# Side-chain requirements of a minibinder against a DUF59 domain-containing protein

A surface that mixes exposed leucine and methionine side chains with histidine, acidic residues and backbone carbonyls poses a chemical problem: a binder must cover the nonpolar groups without leaving the polar ones cut off from both water and hydrogen-bond partners. The site considered here is such a surface, on a DUF59 domain-containing protein from a Chloroflexota bacterium. All structures and effects on binding described below are predicted by a model, and none is an experimental observation.

Target sequence, which may be one domain of the protein: MSEQTVSREDVIAVLEGVLDPELHLDIWNLGLVYEVKPDAGKVDIEMTLTSPMCPYGPQLISETQRSVEEMEKVDEVNIEIVWDPPWSMDMMSEDLKFMLGRG

Starting minibinder, 91 residues: SKKAELERLLERLKNVEPGPRLLIALMAANAMLVLEFGFNYGKDSEKARRASALWKKIYDRKNQSPEERERNIEELREVFIEIMEEKIAEL

Backbone model:
């Protein structure tokens, strides 16, 4: 059946359910997640925020951590907040950008 | 103009068929309202609270049937139309 370890696709499915509190859009479609690296029971995530001034950053980080930690076969989650490249609307999913006229 | 872009997206939202396209249209409307028009879910308004609750339900896929999710998405369409019409009227 499936491997003993969590897959990248499984982690992404969880991230698609984590809402940015300011935007009420999931962090995956917003393009806030830059890297997802599962390794056995450990998941390393690189992500950003829509702005360094976002007052909801700690809440979002906590929700992301909790959501991935709740996954079966995940023992450790490490989230690194990165600011380079800075987030922009161009990082949103292609379907979302197309609907907004950003191509 | 920003107003014309919002009007265009509103018309699309009113006319889009139910399903995945409607959800993408709602995501786009939401992003435009928050990022370009200052819509703030943290404000204490009935429409903002209702929209927030609906988003949370829609994103909680494992705890609702596909039929429930579809109904919540349709309800969100109605709420967003009202929000967008109010915003356009202010411009």
């Amino acid at each position: 059946m499936s491997e003993q370890t969590v897959s990248r696709e499984d982690v992404i499915a969880v991230l698609e359910g984590v809402l940015d509190p300011e935007l009420h859009l999931d962090i995956w479609n917003l393009g806030l997640v830059y890297e997802v690296k599962p390794d056995a029971g450990k998941v390393d995530i690189e992500m950003t925020l829509t702005s360094p001034m976002c007052p909801y950053g700690p809440q979002l980080i906590s929700e992301t951590q909790r959501s991935v930690e709740e996954m079966e076969k995940v023992d450790e989650v490490n989230i690194e907040i990165v600011w380079d490249p800075p987030w922009s609307m161009d990082m949103m999913s292609e379907d979302l950008k197309f609907m907004l006229g950003r191509g | 103009s920003k107003k014309a872009e919002l009007e265009r997206l509103l018309e699309r939202l009113k006319n889009v068929e139910p399903g995945p396209r409607l959800l993408i249209a709602l995501m786009a409307a939401n992003a435009m309202l928050v990022l370009e028009f200052g819509f703030n879910y943290g404000k204490d308004s009935e429409k903002a609270r209702r929209a927030s609750a609906l988003w949370k339900k829609i994103y909680d896929r494992k705890n609702q049937s596909p039929e429930e999710r579809e109904r919540n998405i349709e309800e969100l369409r109605e709420v967003f139309i009202e929000i967008m019409e109010e915003k356009i009227a202010e411009l």

The site comprises a target loop bearing L23, H24, L25 and D26, and a nonpolar patch formed by target M89 and the helical residues L96, M99 and L100. Binder helix 2 spans both regions, helix 3 lies against the loop, and helix 1 reaches target M99. Each trial applies one or more mutations to the incumbent, the best design so far, and is compared with it.

## Helix 3 at target H24

Trial 1 mutates W to L at position 55, in binder helix 3, and predicted affinity decreases. Leucine still lies against target H24, as tryptophan does, but nearby binder Y59 loses contact with target E16 and L25, along with its hydrogen bond to the D26 backbone. Binder M27 gains contact with target N29, and binder N30 a hydrogen bond to the H24 backbone. In this sequence context, the indole ring may help to seat helix 3 on the loop.

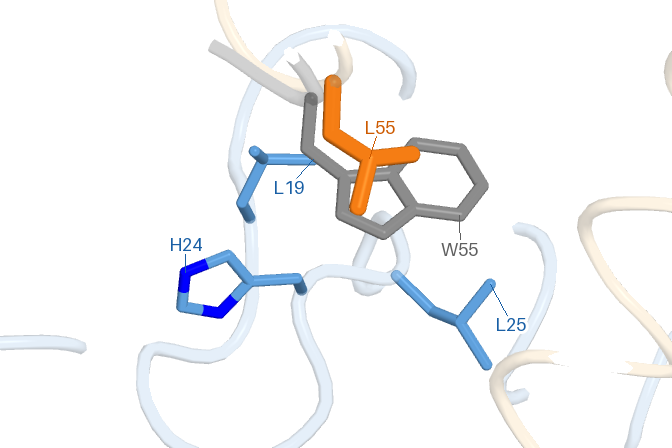
W to L at position 55, with the old side chain in gray, the new one in orange, and target L19, H24 and L25 in blue. Throughout, dashed lines are the polar contacts of just the one model drawn; only those that persist from model to model count as bonds in the text.

Trial 2, S to D at position 52 in the same helix, gives a poorer predicted binder. Serine both hydrogen-bonds to target H24 and fits closely against it, whereas aspartate keeps only the hydrogen bond. Binder Y59 loses target E16, while binder L9 and R12 make new interactions with target M99. A larger, charged group is plausibly harder to accommodate and desolvate beside the histidine.

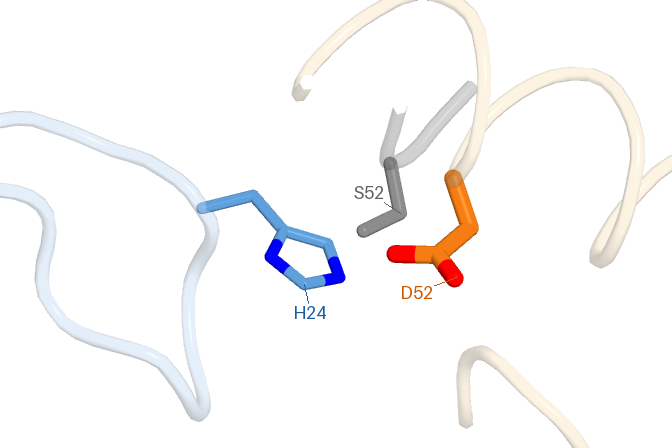
S to D at position 52, beside target H24.

In trial 3, S to V at position 52 decreases predicted affinity. Valine keeps the packing against target H24 but has no side-chain group that can form the hydrogen bond. Binder Y59 again loses target E16, and binder E36 gains contact with target M89. Together with the aspartate result, this suggests that the position suits a side chain that is both small and polar.

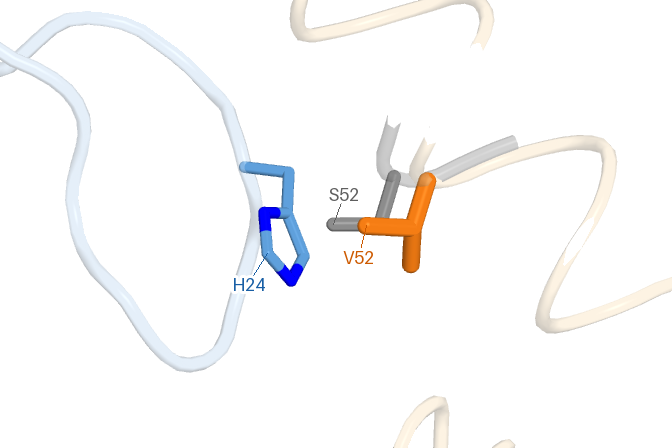
S to V at position 52, beside target H24.

## Helix 2 between the loop and the nonpolar patch

Trial 4 mutates M to F at position 32, in binder helix 2, and predicted affinity is essentially unchanged. Either side chain rests on target L100, and no other contact shifts. The leucine appears to accept an aromatic ring as readily as a flexible thioether. The starting design remains the incumbent.

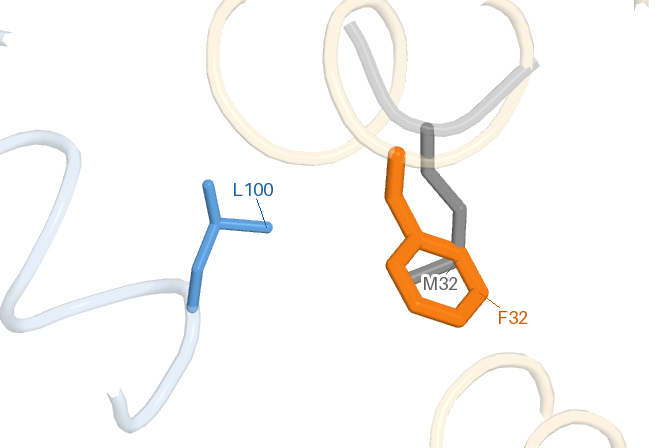
M to F at position 32, with target L100.

With L to K at position 35, trial 5 yields a much poorer predicted binder. The original leucine, on helix 2, bridges target L23 and M89 and so links the two regions of the site. The variant cannot be placed reliably on the target, leaving its contacts unknown. The likely cost is that of bringing a charged amine between nonpolar side chains.

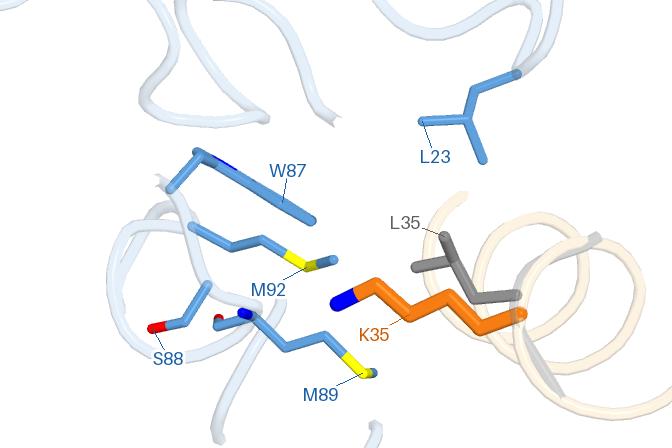
L to K at position 35, with the variant overlaid on the earlier design's pose near target L23, W87, S88, M89 and M92.

Trial 6 combines A to L at position 28 with Y to Q at position 41, and predicted affinity decreases sharply. In the incumbent, A28 of helix 2 sits against target M99 and L100, and Y41, in a binder loop, contacts target H24. No dependable binding arrangement emerges for the variant. Leucine may crowd a space suited to a methyl group, or glutamine may remove useful aromatic packing, but the effects cannot be separated.

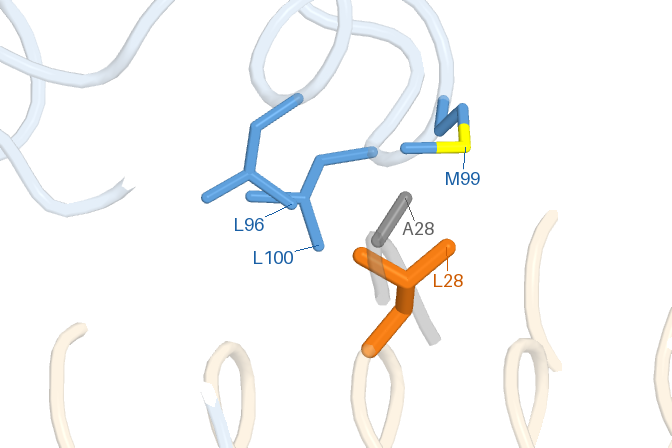
A to L at position 28, with target L96, M99 and L100.

Trial 7, M to Q at position 27 in helix 2, leaves predicted affinity about where it is. Glutamine retains the contact with target L25, while binder L9 gains target M99 and binder Y59 loses L25. A neutral side chain of similar length seems to be tolerated, although the mutation is not carried forward.

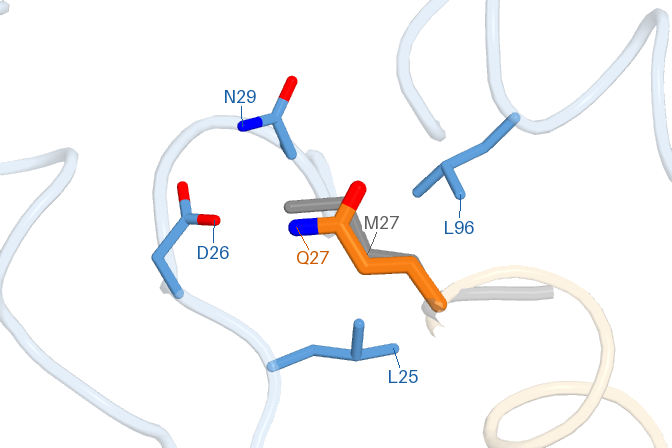
M to Q at position 27, with target L25, D26, N29 and L96.

The mutation in trial 8 is E to Y at position 36, and the result is a far poorer predicted binder. This helix 2 glutamate only grazes target M89, and the variant has no well-defined position on the target. So marginal a contact does not explain a loss of this size.

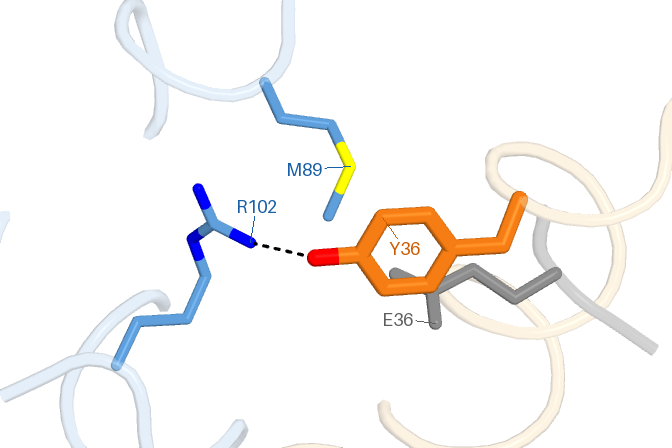
E to Y at position 36, near target M89 and R102.

Trial 9 pairs V to W at position 34 with S to Q at position 52; predicted affinity decreases. Tryptophan, on helix 2, keeps valine's contact with target L23, and glutamine preserves both the hydrogen bond and the packing at target H24. Binder L35 loses L23 and binder Y59 loses target E16, although binder R12 gains a hydrogen bond to the target M99 backbone and binder M27 reaches target N29. Added bulk may displace neighboring side chains, but neither mutation can be singled out.

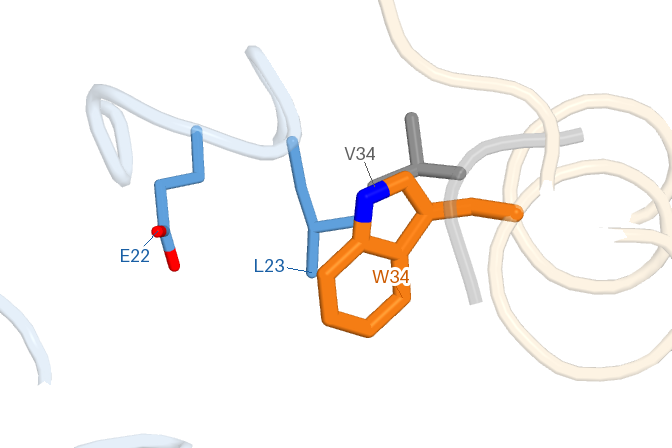
V to W at position 34, with target E22 and L23.

Trial 10 mutates N to V at position 30, in helix 2, and predicted affinity increases. Asparagine hydrogen-bonds to the backbone of target L23 and touches L25, whereas valine gives up that bond and nestles against both leucines. Binder Y41 gains contact with target E22 and its own hydrogen bond to the L23 backbone, and binder R12 bonds to the target M99 backbone. Binder L35 loses L23, and binder Y59 loses target E16. A shorter side chain may fit this part of the loop more comfortably. The V30 design becomes the incumbent.

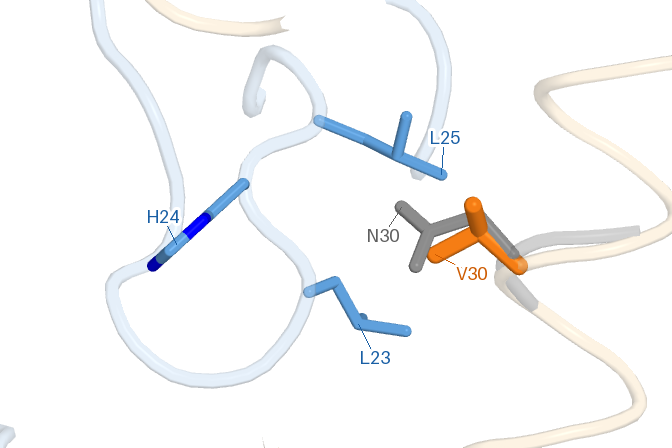
N to V at position 30, with target L23, H24 and L25.

In trial 11, I to M at position 24 produces a poorer predicted binder. Isoleucine, on helix 2, contacts target D95 and M99, and methionine keeps both while adding L96. The contacts therefore do not account for the decrease. One possibility is that flexible methionine costs more to immobilize than branched isoleucine.

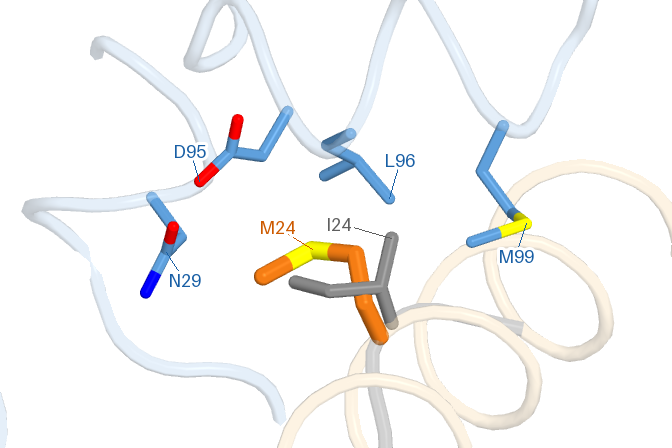
I to M at position 24, with target N29, D95, L96 and M99.

## The flanking helices and their neighbors

Trial 12 mutates W to M at position 55, which decreases predicted affinity. In the V30 incumbent, tryptophan covers target H24 and L25, but methionine reaches only H24. Binder L35 regains target L23. Reduced coverage of the loop may contribute in this background, although that need not hold in other sequence contexts.

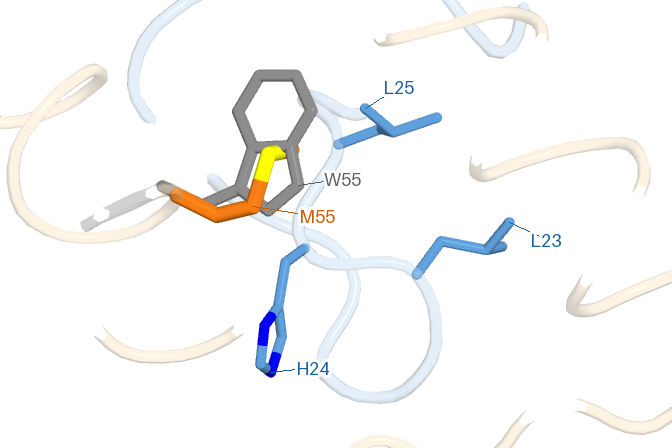
W to M at position 55, with target L23, H24 and L25.

Trial 13, Y to R at position 59 in helix 3, brings a large decrease in predicted affinity. Tyrosine lies across target L19, L25 and D26 and hydrogen-bonds to both the side chain and the backbone of D26. The arginine variant gives no trustworthy model of the complex. Although arginine could in principle pair with aspartate, it seems unable to replace a rigid ring that covers the leucines while holding a hydroxyl in place.

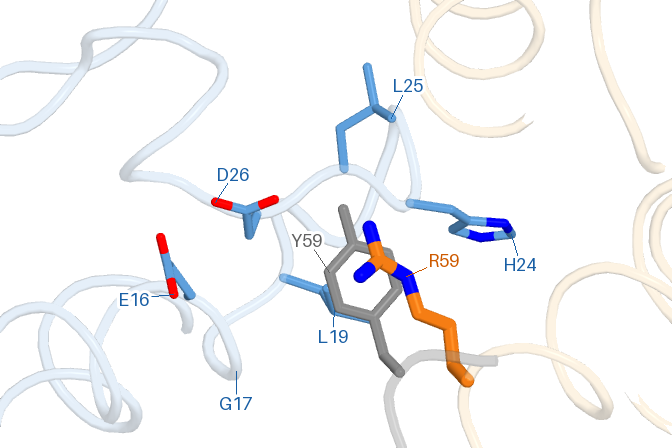
Y to R at position 59, with target E16, G17, L19, H24, L25 and D26.

Trial 14 combines L to F at position 35 with W to S at position 55, and the variant is a much poorer predicted binder. Phenylalanine keeps leucine's contacts with target W87 and M89 and adds L23. Serine, by contrast, loses target L25 and scarcely reaches H24. Binder S52 loses its hydrogen bond to H24, and binder Y41 loses its interactions with target E22 and the L23 backbone. The pattern suggests a loosened hold on the loop, but neither mutation is tested alone.

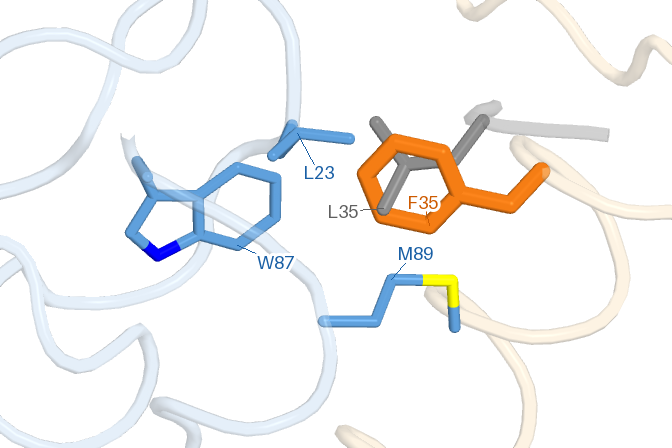
L to F at position 35, with target L23, W87 and M89.

Trial 15 combines R to K at position 12 with W to L at position 55, giving a better predicted binder. Lysine, on helix 1, keeps arginine's hydrogen bond to the backbone of target M99. Where tryptophan rests on target H24 and L25, leucine only brushes L23, H24 and L25, and binder L35 regains L23. These contacts do not clearly explain the improvement. The same leucine is unfavorable in trial 1, so its effect may depend on V30 or K12, or a benefit from lysine may outweigh its cost. Both mutations enter the incumbent alongside V30.

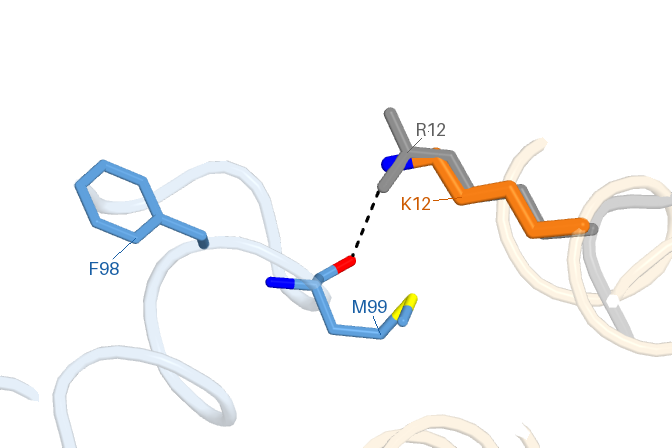
R to K at position 12, with target F98 and M99.

## Helix 2 at target L25

In trial 16, M to K at position 27 decreases predicted affinity. Methionine in the incumbent contacts target L25 and N29, and lysine retains only L25. Because glutamine is tolerated here in trial 7, the difficulty is more plausibly a full charge beside the leucine than polarity as such.

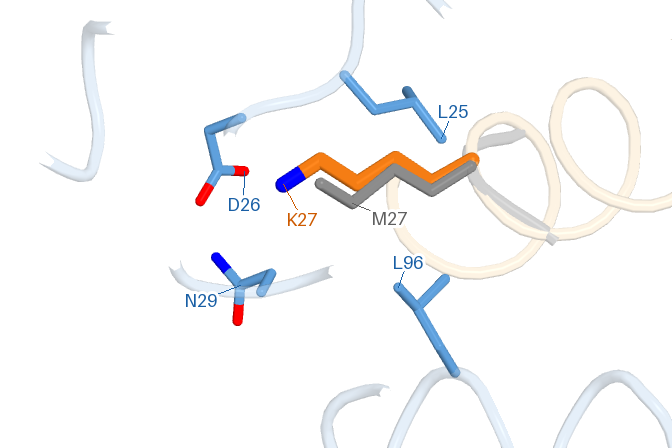
M to K at position 27, with target L25, D26, N29 and L96.

Trial 17 mutates V to S at position 30, and predicted affinity increases. Valine in this incumbent touches only target L25. Serine keeps that contact and restores the hydrogen bond to the L23 backbone seen with asparagine. Binder Y41 gives up its own bond to that backbone and its contact with target E22, while binder L9 gains target M99. Serine may combine the compactness of valine with the bonding ability of asparagine, and the mutation is retained.

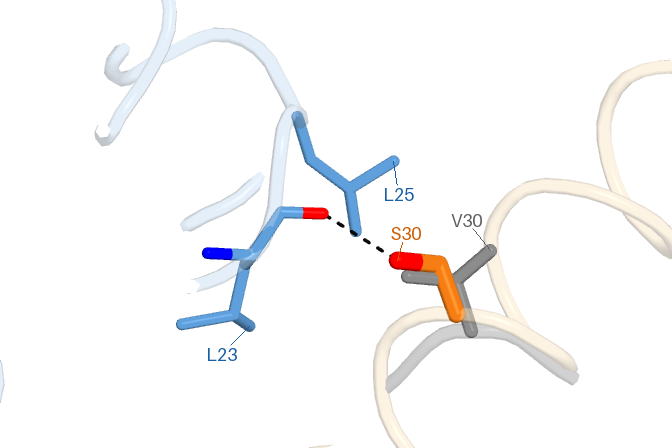
V to S at position 30, with target L23 and L25.

## The interface as a whole

The best design is that of trial 17, which differs from the start by R to K at position 12, N to S at position 30 and W to L at position 55. It is a far better predicted binder than the starting design, and its interface is modelled with confidence.

Final sequence: SKKAELERLLEKLKNVEPGPRLLIALMAASAMLVLEFGFNYGKDSEKARRASALLKKIYDRKNQSPEERERNIEELREVFIEIMEEKIAEL

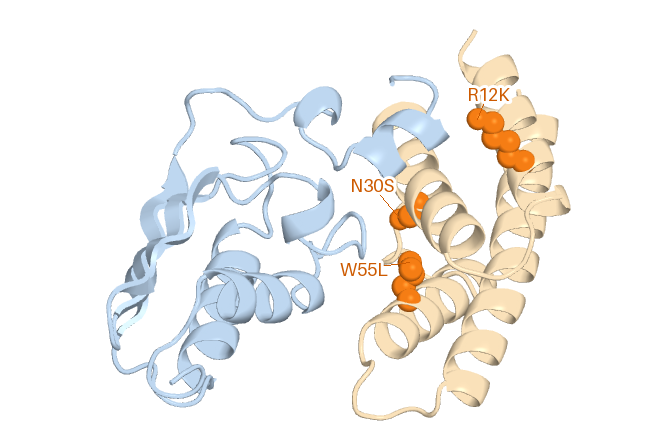
The final complex, with the target in pale blue, the binder in pale orange, and side chains that differ from the start as orange spheres.

Along the target loop, the predictions favor tyrosine at binder position 59, where it covers target L19 and L25 and bonds to D26. They also favor small hydroxyl side chains at binder positions 30 and 52, directed at the L23 backbone and H24 respectively. Binder V34 and Y41 add packing around L23 and H24, although neither is tested alone. Position 55 appears to depend on context: every single replacement of tryptophan tried is unfavorable, yet leucine belongs to the best design, together with K12.

Across the nonpolar patch, the predictions favor leucine at binder position 35, between target L23, W87 and M89, and isoleucine at position 24, against M99. The best design also keeps a small alanine at position 28 and a hydrogen bond from position 12 to the M99 backbone. Binder positions 27 and 32 are more permissive, accepting glutamine and phenylalanine respectively. The predictions disfavor lysine at 27 or 35, aspartate or valine at 52, arginine at 59, methionine at 24 and tyrosine at 36. Overall, they favor uncharged packing over the target's leucines and methionines, with hydroxyl groups meeting the polar atoms of its loop.